# Nanobody variants against a Prevotellaceae DNA-repair methyltransferase

The target, methylated-DNA--[protein]-cysteine S-methyltransferase: MKSAAQIFTQPYHSPCGEMVLGDYAGKLCLCDWANGKHRRRNDQRIQHFFNARYVCGSTPLLQATAKELDAWFAGALVQFNLPLAMAGTPFQQRVWNALLATPYGQTTSYTDVARAAGCSNGVRAVAQAIGANSICIIVPCHRVIGLDGTLTGFAAGVSTKRFLLRIEGVDV

The starting nanobody: QLQLVESGGGLVQAGGSMRLSCAASGTISNYSMGWHRQAPGKQRELVAKISSKGIIYDDSVKGRFTISRDNTKNTVYLQMNSLKVEDTAVYYCAALDFGQDYRLYWGQGTQVTVSS

Predicted starting complex, target first:
């Protein structure tokens, strides 16, 4: 009898909210807000995508992830060096890879992300894919703002988005 | 309310050196202090940060620029060596308060112009 593969999960206590980290086969697949708007749907997607179940536990990857997040929140890290396993459709992964190209301390627009993901006329679908990001901060969905500078939305709320941008020196 | 005042900017030839200073109105030991710059038509970008967790540099300035702080004088410095024309920008001092509100404070900026 085969058991399902395992995703090791552990909590992370961030300065702006509780998060959950997840390790699939030595790669980070989860860094999400514990009480975020899409948390349950994200968990279902991730476990289905990898044919795996969450199991509480710490791993060397999750310890390294927490250490890099601590440095990032302290303003002492500009680029994460963590292996990622993205649980999403090919379209979602193109959008999330486009987010990874947005530099620390800079912002981009939904239109620019859509163009970078090869979907210039699908801005609504791109926004939905950005909102489905479950590797928050590390895949920097917080760097996407409205063309007029408005903080348009965020799974953990606008005040959290502002907080993350201020860590990176963005004046909002 | 922390106030930051930059000084030391000006005109310099490419290959030259310049030192920027940022005087703070209060204790900075618990802040992440940084230098950012903004060239015309570009977003403000990170140059360097210094905090209790360490020092980071943007890749474009690594090996040429050095950030340091003197907590007894509440002052942060940016030593800029081997200056290039593309380093031309307004340089801003920033302080991130790790207190309860994570408030971000800025100076008014100092112009650095690197001529060829």
């Amino acid at each position: 009898m085969k058991s399902a593969a395992q995703i090791f999960t552990q909590p992370y206590h961030s300065p702006c909210g509780e998060m959950v980290l997840g390790d699939y086969a030595g790669k980070l697949c989860l860094c999400d807000w514990a009480n975020g708007k899409h948390r349950r749907r994200n968990d279902q997607r991730i476990q289905h995508f990898f044919n795996a179940r969450y199991v509480c536990g710490s791993t060397p990857l999750l310890q390294a992830t927490a250490k890099e997040l601590d440095a990032w929140f302290a303003g002492a890290l500009v680029q994460f060096n963590l292996p990622l396993a993205m649980a999403g459709t090919p379209f979602q992964q193109r959008v999330w890879n486009a987010l990874l190209a947005t530099p620390y301390g800079q912002t981009t627009s939904y239109t620019d992300v859509a163009r970078a993901a090869g979907c210039s006329n699908g801005v609504r679908a791109v926004a939905q894919a950005i909102g489905a990001n479950s590797i928050c901060i590390i895949v920097p969905c917080h760097r996407v703002i409205g063309l007029d500078g408005t903080l348009t939305g965020f799974a953990a709320g606008v005040s959290t988005k502002r907080f993350l941008l201020r860590i990176e020196g963005v004046d909002v | 309310q922390l106030q930051l005042v930059e000084s030391g900017g000006g005109l310099v030839q490419a290959g030259g050196s310049m030192r920027l200073s940022c005087a703070a109105s209060g204790t900075i030991s618990n802040y992440s202090m940084g230098w950012h710059r903004q060239a015309p038509g570009k977003q403000r970008e990170l140059v360097a940060k210094i905090s209790s967790k360490g020092i980071i540099y943007d890749d474009s300035v690594k090996g040429r620029f050095t950030i340091s702080r003197d907590n007894t004088k509440n002052t942060v410095y940016l030593q800029m060596n081997s200056l290039k024309v593309e380093d031309t920008a307004v340089y801003y001092c920033a302080a991130l308060d790790f207190g309860q509100d994570y408030r971000l404070y800025w100076g008014q900026g100092t112009q650095v112009t690197v001529s060829s």

The site combines target helix residues, notably Ala74, Phe163, Arg166 and Ile167, with loops around Pro15, Ala76, Tyr104 and Gly169. The nanobody's CDR2 lies along target residues 74–78, and its Lys49 hydrogen-bonds to target Tyr104 and the Ile167 backbone. CDR3 covers the surface around Ile167, while framework residues Gln43, Leu46 and Trp106 extend the interface.

Numbering is sequential along each chain, with no antibody scheme, and all mutations are in the binder. Both the structures and the binding effects are inferred by computation rather than observed.

## Trial 1: S51G + K53D + Y102A

Ser51 hydrogen-bonds to the backbone of target Ala74, Lys53 rests against that alanine, and Tyr102 covers target Pro15, Phe163 and Ile167. Applied to the starting parent, these mutations are predicted to strongly disfavor binding. No reliable pose emerges. Losing a hydrogen bond and an aromatic ring could both matter, but the effects cannot be separated.

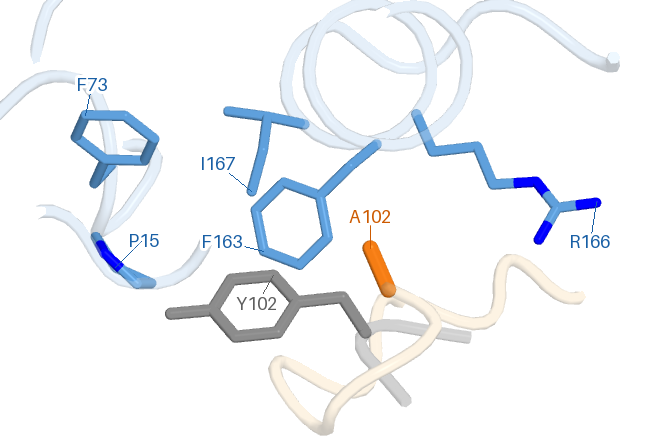
Y102A near target Pro15, Phe163 and Ile167, with the old side chain gray, the new one orange and target residues blue. The close-ups each come from a single predicted structure, whose polar contacts are dashed; only those that persist from model to model count as bonds in the text.

## Trial 2: F98W

Phe98, in CDR3, touches target Ala74. With tryptophan, predicted affinity declines from the parent's. The complex cannot be placed confidently; the larger ring may be hard to accommodate.

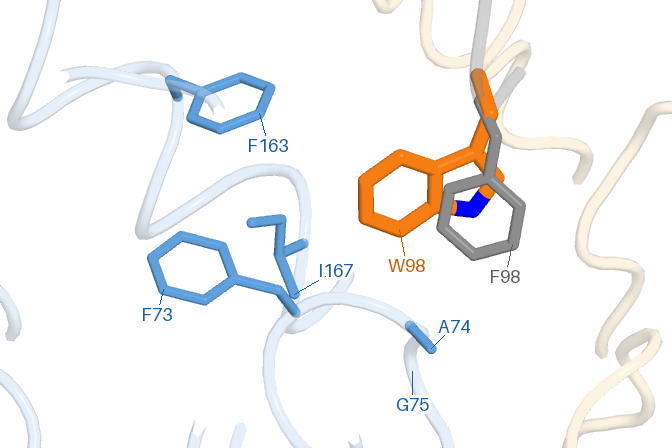
F98W beside target Phe73, Ala74 and Ile167.

## Trial 3: L96Y

Leu96, also in CDR3, sits against target Ile167. In the model, tyrosine seems to help binding, and this variant becomes the parent. Tyr96 lies on target Gly169, where the lack of a side chain may let a ring approach the backbone. Binder Tyr102 gains target Arg166 and binder Leu104 gains Asp171, while Phe98 leaves Ala74, so the benefit may reflect a wider adjustment of CDR3.

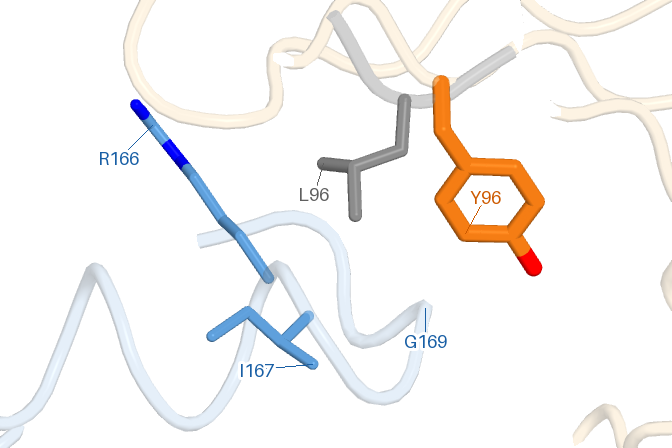
L96Y with target Arg166, Ile167 and Gly169.

## Trial 4: S32V

Ser32, in CDR1, has no persistent target contact. The mutation is computed to be affinity-reducing. Val32 only grazes target Ala74, which does not explain the loss.

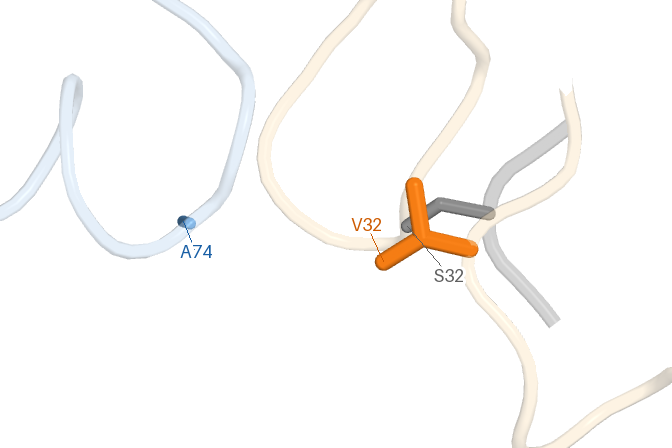
S32V near target Ala74.

## Trial 5: S51D + I56V + L104F

Ser51 skims target residues 74–76, Ile56 meets target Ala76 and Val78, and Leu104 covers target Gly169 and Asp171. In this variant, predicted recognition is much poorer. There is no dependable pose, though an aspartate facing alanines and backbone carbonyls is a plausible liability.

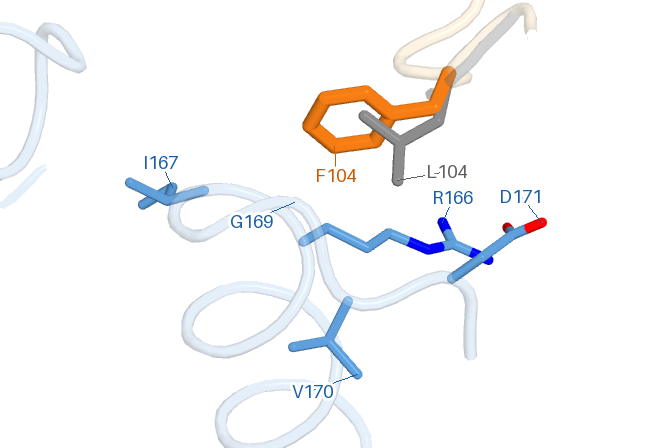
L104F, overlaid on the parent's pose, near target Gly169, Val170 and Asp171.

## Trial 6: S51K + I56Y + Y96L

Ser51 and Ile56 face the target's 74–78 stretch, and Tyr96 lies on its Gly169. Applied to the parent, the combination is expected to weaken binding greatly. The model finds no convincing placement, perhaps because lysine and tyrosine crowd CDR2 while Y96L undoes an earlier gain.

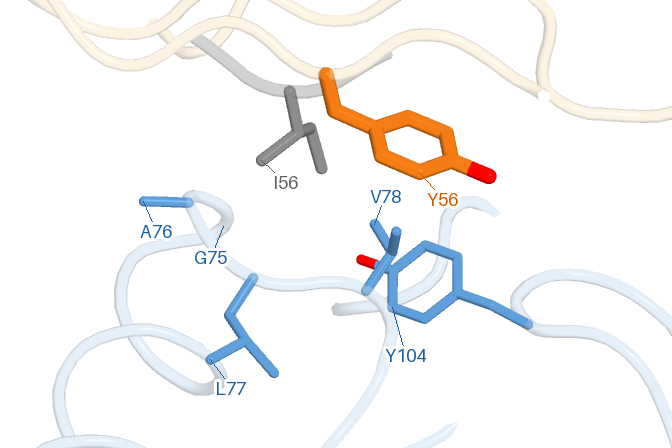
I56Y beside target Ala76, Leu77 and Val78.

## Trial 7: S51V + Y96L + D101E

Ser51 lightly touches the target around Gly75, Tyr96 contacts its Gly169, and Asp101 its Phe163. Predicted affinity falls far below the parent's. The pose is again uncertain. Every variant replacing Ser51 fares badly, suggesting that a small hydroxyl suits this spot, although none changes it alone.

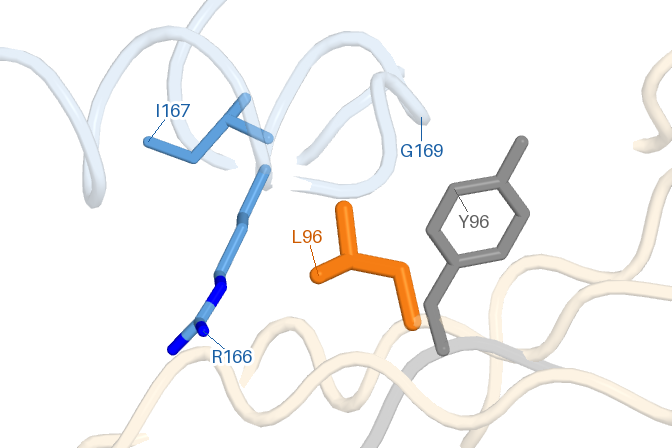
Y96L near target Arg166, Ile167 and Gly169.

## Trial 8: I56D + Y96T + L104N

Ile56 covers target Ala76 and Val78, while Tyr96 and Leu104 share target Gly169. By computation, the set seems to hurt binding severely. No trustworthy pose remains. Smaller, polar side chains probably bury less surface and cost more to strip of water.

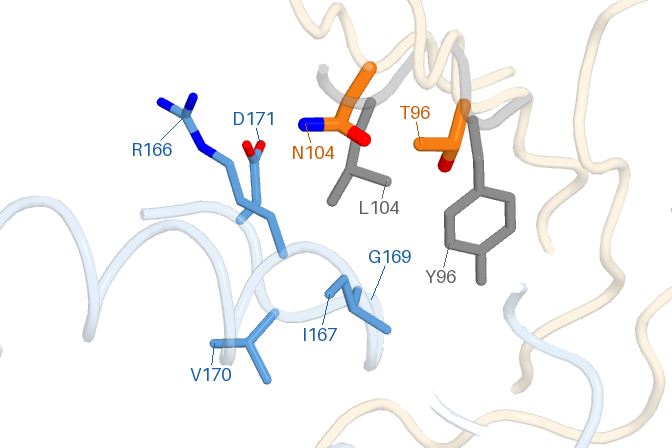
L104N and Y96T, overlaid on the parent's pose, with target Ile167, Gly169 and Asp171.

## Trial 9: S32V + I56V + F98L

Of these three, only Ile56 has steady target partners, Ala76 and Val78. The combination is predicted to be affinity-enhancing and becomes the parent. Val56 keeps both partners, Val32 brushes target Ala74, and Leu98 makes no lasting contact. Since S32V alone is unfavorable, the gain presumably involves one or both of the other mutations, but the contacts do not show how.

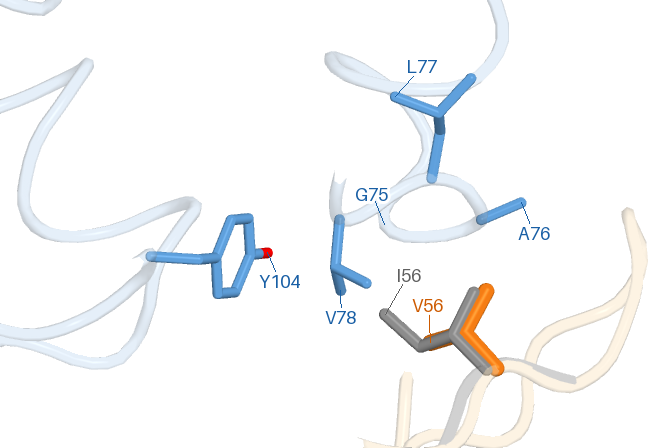
I56V beside target Ala76, Leu77 and Val78.

## Trial 10: K53R + Y57Q + Y96F

Lys53 rests on target Ala74, Tyr57 grazes target Val78, and Tyr96 lies on target Gly169. Modelled recognition is far poorer in this variant. Arg53 only skims target Asp70, Ala71, Ala74 and Ala76, Gln57 has no stable partner, and Phe96 just reaches target Arg166. Binder Leu104 and Trp106 also lose their interactions with target Asp171, and Lys49 leaves target Gly75, suggesting a general loosening.

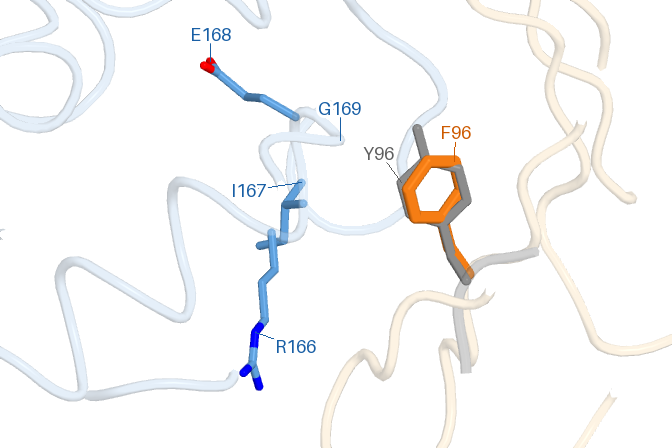
Y96F with target Arg166, Ile167 and Gly169.

## Trial 11: K53L + Y96L + D101E

Lys53 contacts target Ala74, Tyr96 contacts target Gly169, and Asp101 now only brushes target Phe163 and Arg166. Applied to the parent, these mutations are predicted to favor binding, and all are carried forward.

Leu53 spans target Ala74 and Ala76, a sensible hydrophobic match for their methyl groups. Leu96 returns to target Ile167, and Glu101 hydrogen-bonds to Arg166 through its backbone, so we should not assume a salt bridge. Y96L + D101E also appears in trial 7, so the accompanying residues evidently matter, and no single mutation can take the credit.

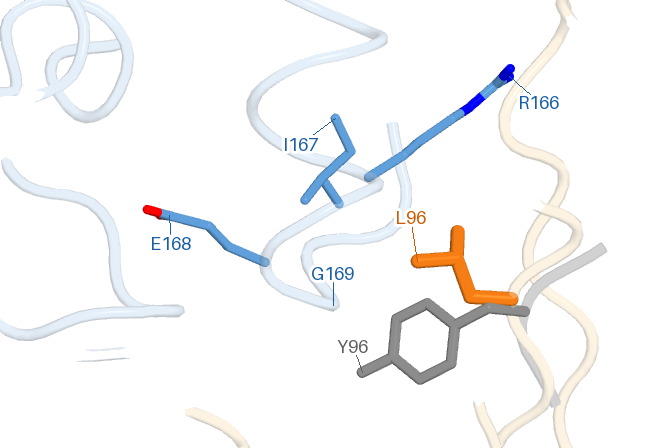
Y96L beside target Arg166, Ile167, Glu168 and Gly169.

## Trial 12: V56M + L98F + Y102Q

Val56 meets target Ala76 and Val78, Leu98 now reaches target Ala74, and Tyr102 nestles among target Pro15, Cys16, Phe163, Arg166 and Ile167. Computed affinity drops steeply from the parent's. Without a reliable pose, the missing tyrosine ring is only the leading suspect: glutamine would cover this largely hydrophobic patch poorly.

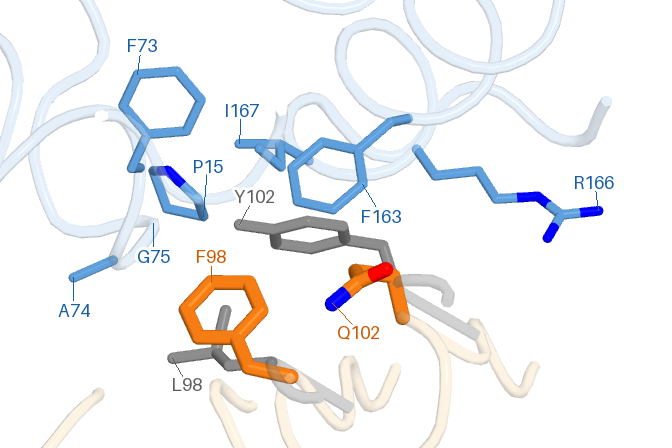
Y102Q and L98F with target Pro15, Ala74, Phe163 and Ile167.

## Trial 13: L96I

Leu96 leans on target Ile167. Its isomer seems to hurt binding in the model. Ile96 keeps that contact, but binder Tyr102 trades target Phe163 for packing and a backbone hydrogen bond at Phe73. Leu98 loses target Ala74, and Gln43 its packing against target Gln106. Branching nearer the backbone may shift how CDR3 sits.

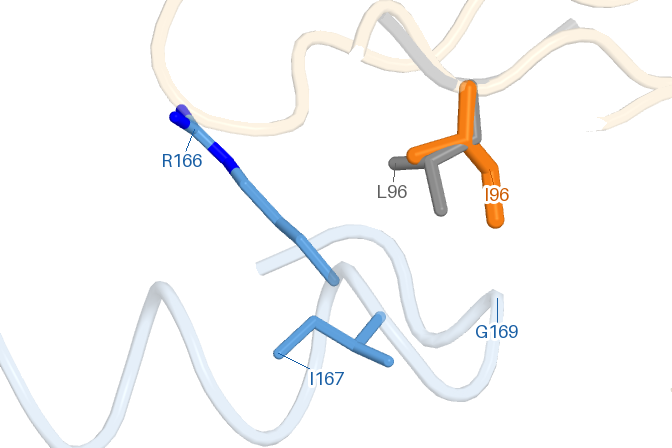
L96I near target Arg166, Ile167 and Gly169.

## Trial 14: L53F

Leu53 bridges target Ala74 and Ala76. Phenylalanine is predicted to be affinity-reducing. The ring retains only Ala74, so shape appears to count for more here than hydrophobic bulk.

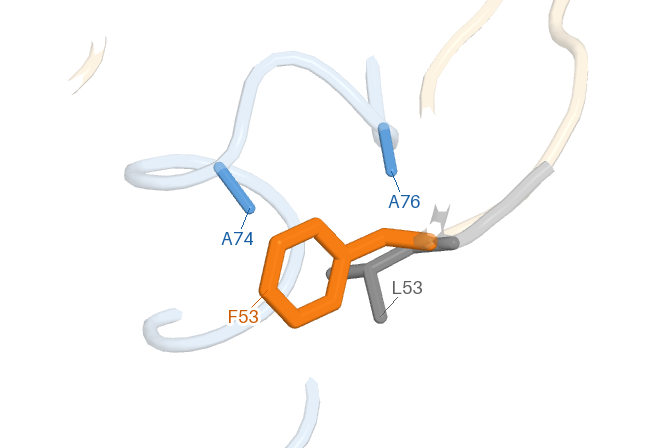
L53F beside target Ala74 and Ala76.

## Trial 15: K49G + L53M + L96I

Lys49 hydrogen-bonds to target Tyr104 and the Ile167 backbone, Leu53 covers target Ala74 and Ala76, and Leu96 touches Ile167. Predicted recognition is much poorer in this variant. Gly49 loses both bonds, Met53 shifts to target Ala71 and Ala74, and Ile96 stays on Ile167. Although Val56 gains target Leu77, removing the lysine probably adds to the cost of L96I.

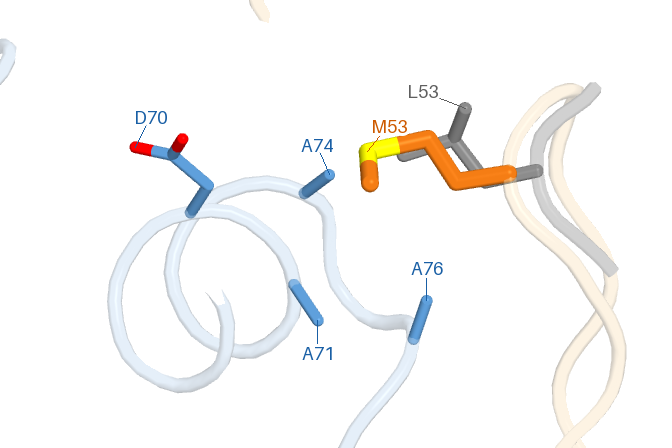
L53M with target Ala71, Ala74 and Ala76.

## Trial 16: L96E

Leu96 makes a hydrophobic contact with target Ile167. Applied to the parent, glutamate is predicted to strongly disfavor binding. No credible pose results, plausibly because burying a carboxylate against isoleucine is costly.

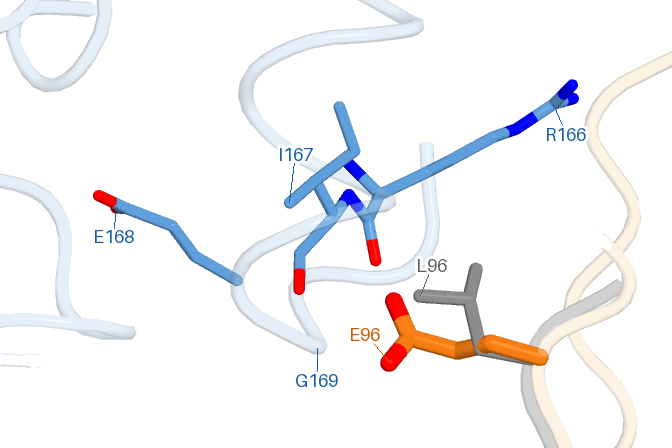
L96E, overlaid on the parent's pose, near target Ile167 and Glu168.

## The final design and what the target wants

The best design is the variant from trial 11: QLQLVESGGGLVQAGGSMRLSCAASGTISNYVMGWHRQAPGKQRELVAKISSLGIVYDDSVKGRFTISRDNTKNTVYLQMNSLKVEDTAVYYCAALDLGQEYRLYWGQGTQVTVSS

It carries S32V + K53L + I56V + F98L + D101E and is predicted to bind far better than the start, with a confidently modelled interface.

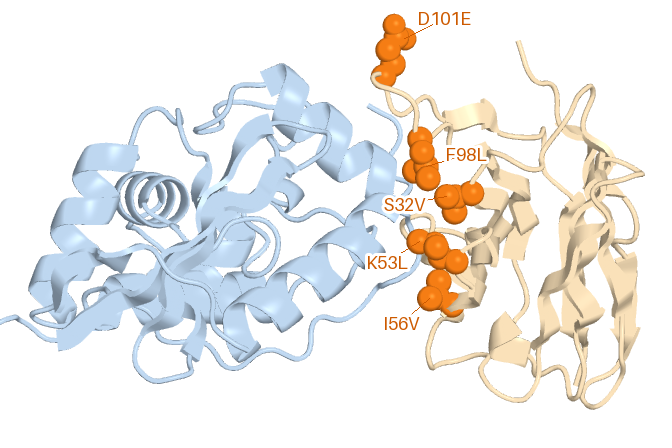
The final complex, with the target pale blue, the binder pale orange and side chains that differ from the start as orange spheres.

The predictions favor modest aliphatic side chains against the target's Ala74–Val78 stretch, here Leu53, Val56 and Leu98. They also favor keeping aromatic Tyr102 on the target's Pro15–Phe163–Ile167 patch and Leu104 over its Gly169 and Asp171. Binder position 96 takes leucine against Ile167 or, in an earlier background, tyrosine against Gly169. Hydrogen bonds surround this packing: Gln43 to target Thr107, Lys49 to Tyr104 and Ile167, the Glu101 backbone to Arg166, and Trp106 to Asp171. Framework Leu46 adds packing against target Tyr104.

Single mutations argue against glutamate or isoleucine at 96, phenylalanine at 53 and tryptophan at 98, and Val32 shows no benefit alone. Replacing Lys49, Ser51, Tyr102 or Leu104 also looks unfavorable, though that evidence comes only from combined mutations.